A methionine on a strand near the target's C terminus lies at the center of this binding site, with helices and loops around it. The target is a UspA domain-containing protein from Selenomonadaceae, and its partner is an 83-residue minibinder. Every structure and every effect on binding described here is computed rather than measured.

Target sequence: MMSAIKKILVPVDGSVGGCKAVDEALFIAEKCDAELDFVYVASNINKDIPSHIVFDRIWEKLSDERKARKHVKSGHIAKSILEVADEQGSDMIVMGSRGLGLLKGVLIGSVSQKVIEEAKIPVMVVK

Starting binder: NSEREVAEKEARRRVRKWYREKAKREGVSEEEVKRRFKGMKVFGRFDKDGKVQVLLDVPGSVPNLDLVDLLMKNNVKLIKKLN

Structure prediction before any mutation:
Amino acid sequence: MMSAIKKILVPVDGSVGGCKAVDEALFIAEKCDAELDFVYVASNINKDIPSHIVFDRIWEKLSDERKARKHVKSGHIAKSILEVADEQGSDMIVMGSRGLGLLKGVLIGSVSQKVIEEAKIPVMVVK
Amino acid sequence: NSEREVAEKEARRRVRKWYREKAKREGVSEEEVKRRFKGMKVFGRFDKDGKVQVLLDVPGSVPNLDLVDLLMKNNVKLIKKLN
């Protein structure tokens, strides 16, 4: 009854946690024959790793570039992630943990917490 | 605090129901399905609409195909802990 996951949204920033989320998303996409949408949200250009560097590193890992797309957004991070998910018809979001929030032994960053709260689709937060 | 306990109880009930449904689909025991998810922690909270969100802390030992099967539910949110 439940359809297989066909489109996975992956917010990216080049951090270690973000890289782990990319690896997990690549594994799931291979197993499900799913497409990938990578979204980079520029929120502080003086601190951020440039988007082309982040995407270049991800593209080196892709087995089929035709099944992956790049999205560059600016502004509110969680809102931008959710907007791209809606626009692309994503079936799930796979993202890294940023910052710390406590939920009975579970550490959730503020962006991840907002995405989990507002998303209409499954959200995987990789640590 | 009592609201969190209510949501968590409901979240655990849904996961237990899902174990039974998966076991039935696969023709295996519930215990076998539970073993695949050994170490997974189940939390619950209410969202802004008053519905229970199921939050999962999933260890890296959980088989990825079984994890994908669990994620097919739209109301399940997942937090994977890689340690």
């Amino acid at each position: 009854m439940m359809s297989a996951i066909k489109k996975i949204l992956v917010p990216v920033d080049g951090s270690v946690g973000g890289c782990k989320a990319v690896d997990e998303a690549l594994f799931i996409a291979e197993k499900c024959d799913a497409e990938l949408d990578f979204v980079y949200v520029a929120s502080n250009i003086n601190k951020d790793i440039p988007s082309h560097i982040v995407f270049d590193r991800i593209w080196e890992k892709l087995s089929d570039e035709r099944k992956a797309r790049k999205h560059v957004k600016s502004g509110h991070i969680a809102k931008s992630i959710l907007e791209v998910a809606d626009e692309q018809g994503s079936d799930m979001i796979v993202m890294g943990s940023r910052g710390l929030g406590l939920l009975k032994g579970v550490l959730i960053g503020s962006v991840s917490q907002k995405v989990i709260e507002e998303a209409k689709i499954p959200v995987m937060v990789v640590k | 605090n009592s609201e969190r306990e209510v949501a968590e109880k409901e979240a655990r009930r849904r996961v237990r129901k899902w174990y039974r449904e998966k076991a039935k689909r696969e023709g295996v025991s519930e215990e076998e399905v539970k073993r695949r998810f050994k170490g997974m922690k189940v939390f619950g909270r209410f969202d802004k609409d008053g519905k229970v969100q199921v939050l999962l802390d999933v260890p890296g030992s959980v088989p990825n195909l079984d994890l994908v099967d669990l994620l097919m539910k739209n109301n399940v949110k997942l937090i994977k802990k890689l340690n």

At the start, the binder's third strand pairs with the target strand bearing that methionine, Met124, while its third helix rests against target Phe27, Ile28, Lys31 and nearby loops. Each step mutates the template, meaning the best binder so far, and is judged against it.

## Step 1: Positions 76 and 80

Valine 76 to alanine is combined with lysine 80 to arginine, and predicted affinity rises sharply. Where valine only grazed the target, Ala76 forms a backbone hydrogen bond with target Val123. Arg80 keeps the strand pairing, adds a salt bridge to target Glu24 and lies against target Met124. Longer pairing and the new charge interaction may both help, but their shares cannot be separated. Both mutations enter the template.

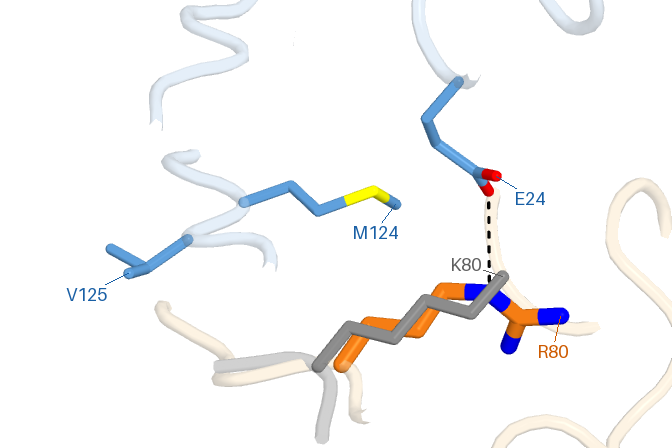
Lysine 80 (old side chain, gray) to arginine (new, orange), with target Glu24, Met124 and Val125 in blue. Dashes in these pictures mark polar contacts in a single prediction; the text follows the consensus of the predictions, so the two can differ.

## Step 2: Position 78

Mutating leucine 78 to phenylalanine is computed to be strongly unfavorable. Both residues pair with target Val123 and Val125 and touch target Met124, although binder Lys77 loses a hydrogen bond to the backbone of target Ile116. The ring may disturb the third strand's fit, but the contacts explain little of so large a loss.

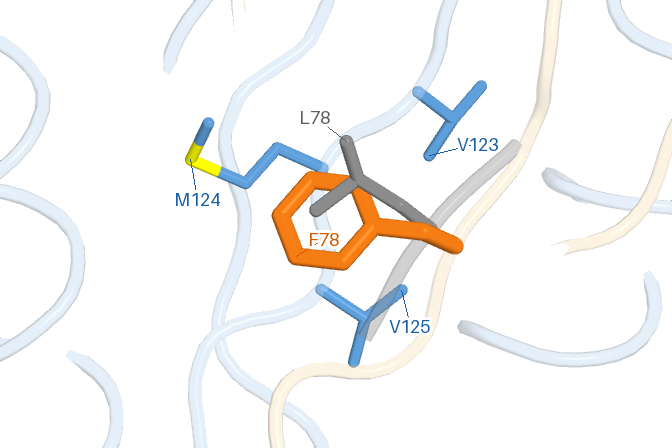
Leucine 78 to phenylalanine, with target Val123, Met124 and Val125.

## Step 3: Positions 71 and 75

With leucine 71 to phenylalanine and asparagine 75 to aspartate, the design ranks far worse. In the template, these residues meet the target loop from Lys120 to Pro122. The variant cannot be placed reliably on the target, and this step alone cannot assign the loss to either mutation.

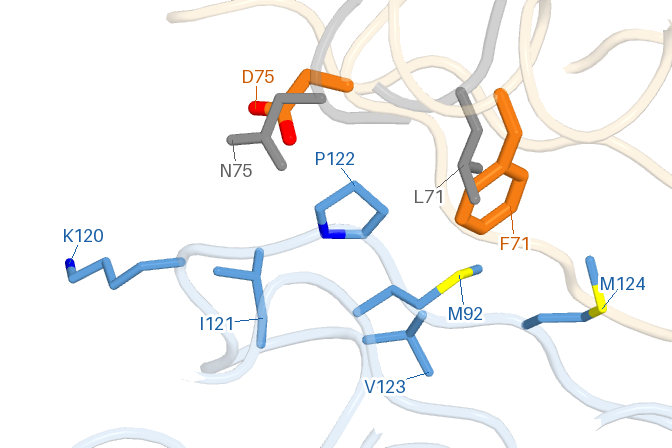
Leucine 71 to phenylalanine and asparagine 75 to aspartate, with target Met92 and Lys120 through Met124.

## Step 4: Position 48

Lysine 48 to aspartate makes predicted affinity fall steeply. The loop lysine forms a salt bridge with target Glu118, whereas aspartate finds no lasting partner. Reversing the charge probably replaces attraction with repulsion.

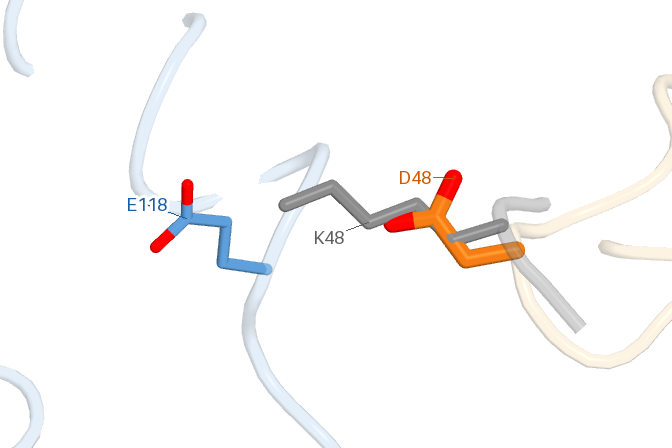
Lysine 48 to aspartate, with target Glu118.

## Step 5: Position 78

Leucine 78 to tyrosine ranks far worse. Leucine sits against target Met124 within the strand pairing, but the variant has no dependable binding geometry. As with phenylalanine, an aromatic ring seems ill suited to this space.

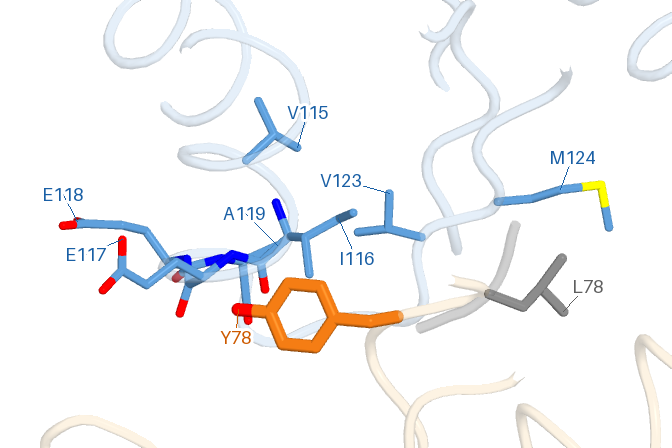
Leucine 78 to tyrosine, overlaid on the template's pose, with target Val115 through Ala119, Val123 and Met124.

## Step 6: Position 80

After mutation of arginine 80 to phenylalanine, predicted affinity is lower. Pairing with target Val125 survives, but the salt bridge to target Glu24, the contact with target Met124 and the backbone bonding to target Lys127 disappear. Arginine appears to help secure this end of the strand.

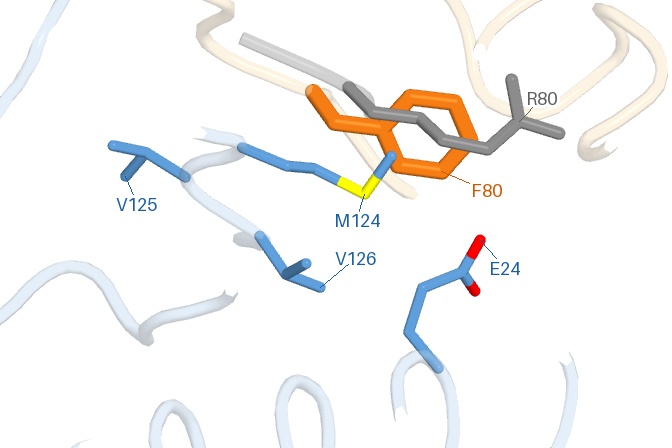
Arginine 80 to phenylalanine, with target Glu24 and Met124 through Val126.

## Step 7: Position 45

Arginine 45 to isoleucine is computed to be highly unfavorable. Arginine reaches from the binder's first strand to target Glu117, while the variant's placement is uncertain. A short, nonpolar side chain is plausibly a poor match for that acidic neighbor.

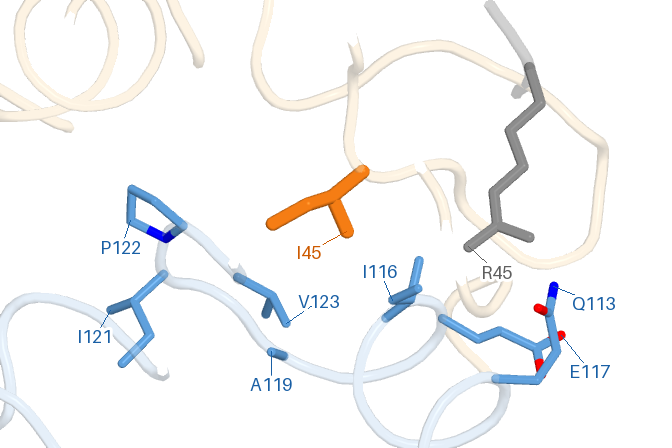
Arginine 45 to isoleucine, overlaid on the template's pose, with target residues including Gln113, Ile116 and Glu117.

## Step 8: Positions 76 and 80

Alanine 76 to tyrosine accompanies arginine 80 to leucine, and predicted affinity is much lower. Tyr76 loses the backbone bond to target Val123. Leu80 keeps its pairing and touches target Glu24 and Met124, but cannot form a salt bridge. Either loss could contribute.

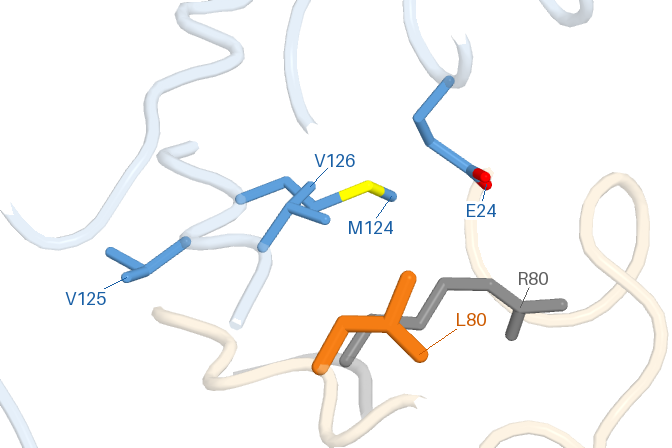
Arginine 80 to leucine, with target Glu24 and Met124 through Val126.

## Step 9: Position 71

On its own, leucine 71 to phenylalanine ranks far worse. The helix leucine rests on target Pro122, and no convincing complex emerges with the ring, perhaps because it is too broad and rigid. This mutation is therefore damaging even without its partner from step 3.

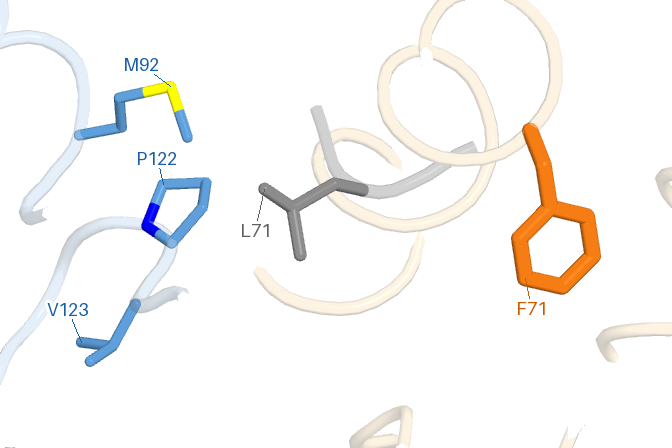
Leucine 71 to phenylalanine, overlaid on the template's pose, with target Met92, Pro122 and Val123.

## Step 10: Position 78

With leucine 78 to tryptophan, predicted affinity falls sharply. Leucine's fit against target Met124 gives way to an unresolved arrangement. Three aromatic replacements now agree, suggesting limited room beside the paired strands.

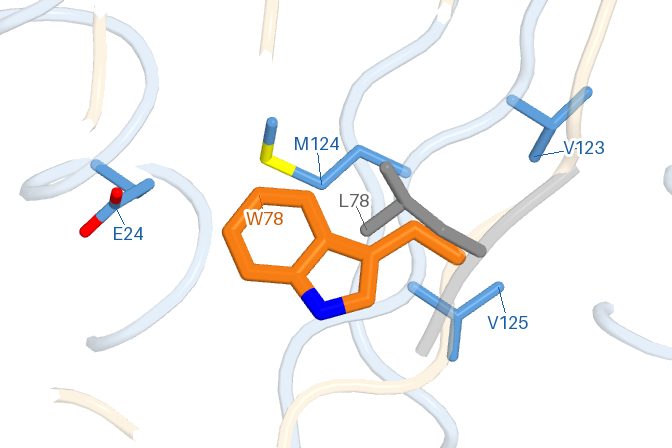
Leucine 78 to tryptophan, with target Glu24 and Val123 through Val125.

## Step 11: Position 67

Leucine 67 to phenylalanine is computed to be unfavorable. Leucine, on the third helix, just brushes target Met124, and phenylalanine holds no consistent contact at all. The added bulk apparently fails to close the gap.

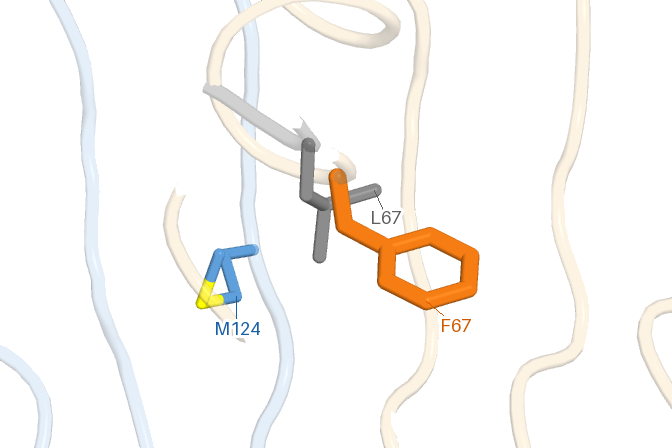
Leucine 67 to phenylalanine, with target Met124.

## Step 12: Position 76

Changing alanine 76 to phenylalanine leaves predicted affinity much lower. The backbone bond to target Val123 vanishes, and the ring only skims target Pro122. Valine and tyrosine also lack that bond, so a small side chain probably lets this loop approach the target strand.

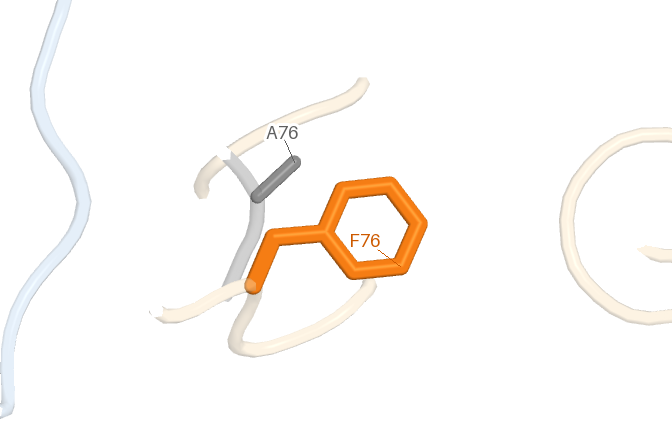
Alanine 76 to phenylalanine, with no target residue near enough to be drawn.

## Step 13: Position 75

Asparagine 75 to aspartate, taken alone, ranks far worse. Asparagine hydrogen-bonds to the backbone of target Lys120 and touches target Ile121, but the variant has no trustworthy placement. Aspartate is similar in size, so the likely cause is its charge or the loss of the amide's hydrogen bond donor.

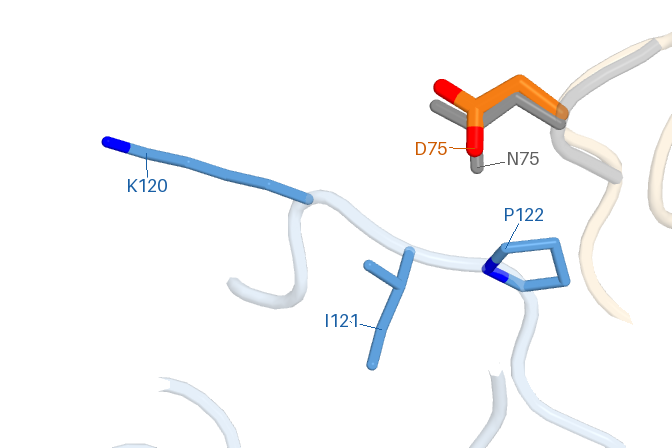
Asparagine 75 to aspartate, with target Lys120, Ile121 and Pro122.

## Step 14: Position 65

For leucine 65 to glutamine, predicted affinity falls a long way. The helix leucine lies against target Lys31, presumably along the hydrocarbon part of that side chain. With glutamine the complex is poorly defined, suggesting a need for nonpolar surface here.

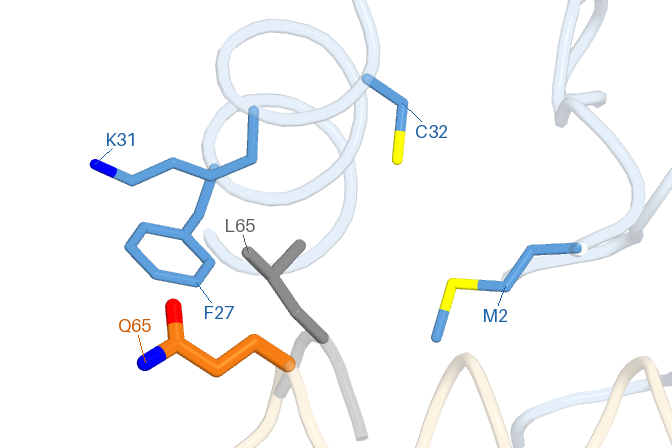
Leucine 65 to glutamine, with target Met2, Phe27, Lys31 and Cys32.

## Step 15: Positions 18 and 64

Pairing tryptophan 18 to glutamate with asparagine 64 to tyrosine is computed to be strongly unfavorable. Asn64 hydrogen-bonds to target Glu24 and touches target Phe27. Trp18, in the first helix, has no regular target contact but may support the binder's fold. The variant cannot be positioned with confidence, and neither mutation can be singled out.

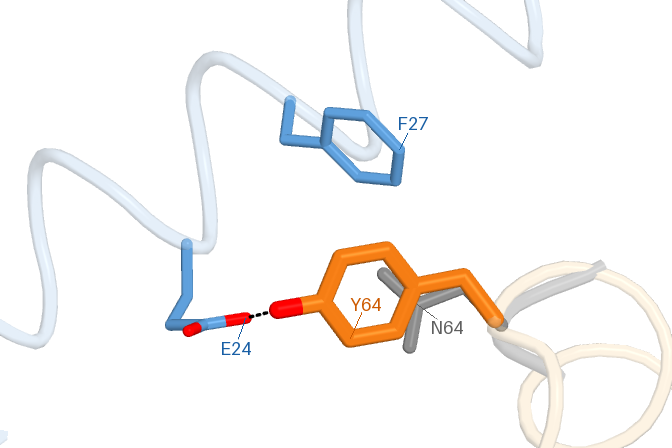
Asparagine 64 to tyrosine, with target Glu24 and Phe27.

## Step 16: Position 65

Leucine 65 to glutamate ranks far worse. Although glutamate could in principle pair with target Lys31, no reliable interface appears. Together with glutamine, this suggests that leucine's nonpolar packing matters more than a complementary charge.

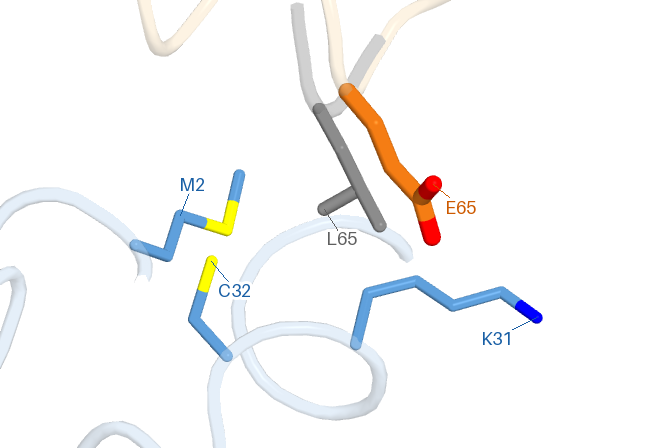
Leucine 65 to glutamate, with target Met2, Lys31 and Cys32.

## Step 17: Position 71

With leucine 71 to methionine, predicted affinity is much higher. Leucine reaches only target Pro122, whereas methionine also meets target Met92, Val123 and Met124. Its flexible, unbranched chain probably follows this hydrophobic surface as neither leucine nor phenylalanine can. The gain comes despite lost binder contacts with target Ile116 and Glu117, and Met71 joins the template.

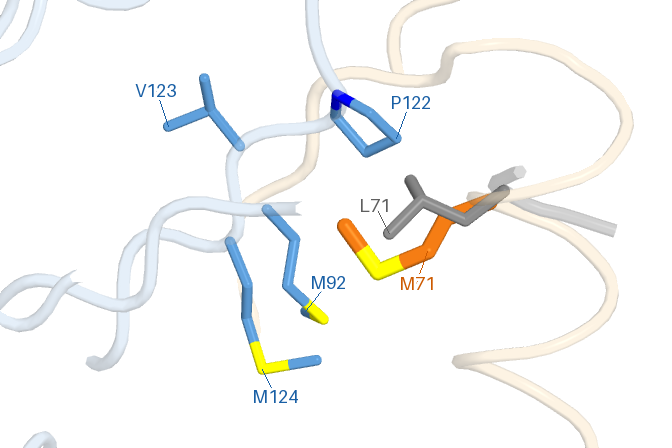
Leucine 71 to methionine, with target Met92 and Pro122 through Met124.

## Step 18: Position 73

Lysine 73 to leucine ranks worse. Lysine, on the third helix, touches target Met2, and leucine does not maintain that contact. Reach may matter more here than hydrophobicity.

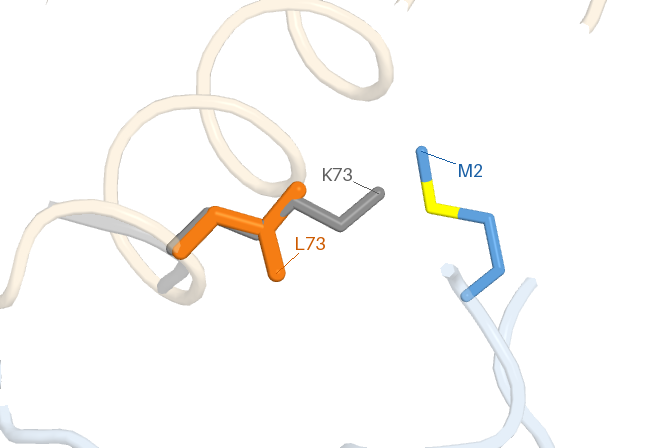
Lysine 73 to leucine, with target Met2.

## Step 19: Position 64

On mutating asparagine 64 to leucine, predicted affinity rises. Leucine gives up the hydrogen bond to target Glu24, but still touches that residue and target Phe27, and adds target Ile28 and Met124. Binder Leu65 and Leu67 also gain contacts. Broader nonpolar packing seems to outweigh the lost bond, and the mutation is kept.

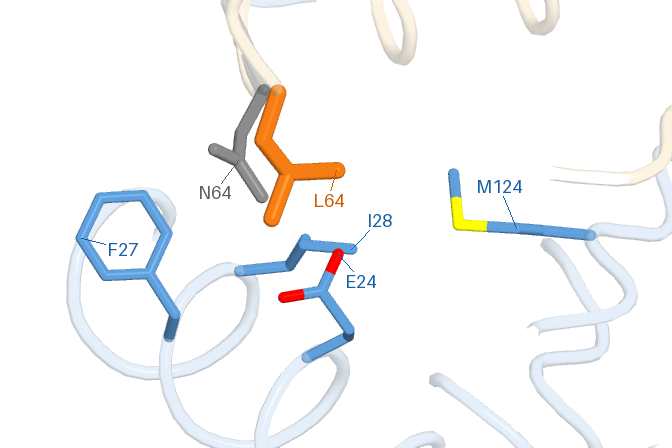
Asparagine 64 to leucine, with target Glu24, Phe27, Ile28 and Met124.

## The resulting binder

The best design overall comes from step 19. It carries Leu64, Met71, Ala76 and Arg80, ranks far better than the start, and has a confidently predicted interface.

Final binder: NSEREVAEKEARRRVRKWYREKAKREGVSEEEVKRRFKGMKVFGRFDKDGKVQVLLDVPGSVPLLDLVDLMMKNNAKLIRKLN

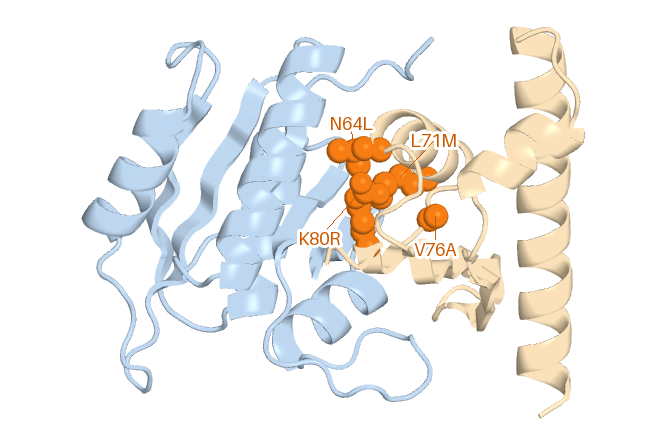
The final complex, with the target pale blue, the binder pale orange and the side chains that differ from the start as orange spheres.

The predictions favor a binder that pairs its backbone with target Val123, Val125 and Lys127 through positions 76, 78, 80 and 82. Along this stretch they prefer a small alanine at 76, leucine at 78, and arginine at 80, where it can reach target Glu24. Just before it, binder Asn75 offers a neutral amide to the backbone of target Lys120.

Beside the strands, the predictions favor nonpolar, nonaromatic side chains on the binder's third helix. Leu64 and Leu65 cover the target helix around Phe27, and flexible Met71 spans the target patch formed by Met92, Pro122 and Met124. At the margins, long basic residues at binder positions 45, 48 and 73 outrank the replacements tried, although their contacts vary between designs.

The changes to avoid, by these predictions, are aromatic rings at binder positions 67, 71, 76, 78 and 80, polar side chains at 65, and negative charge at 48 or 75.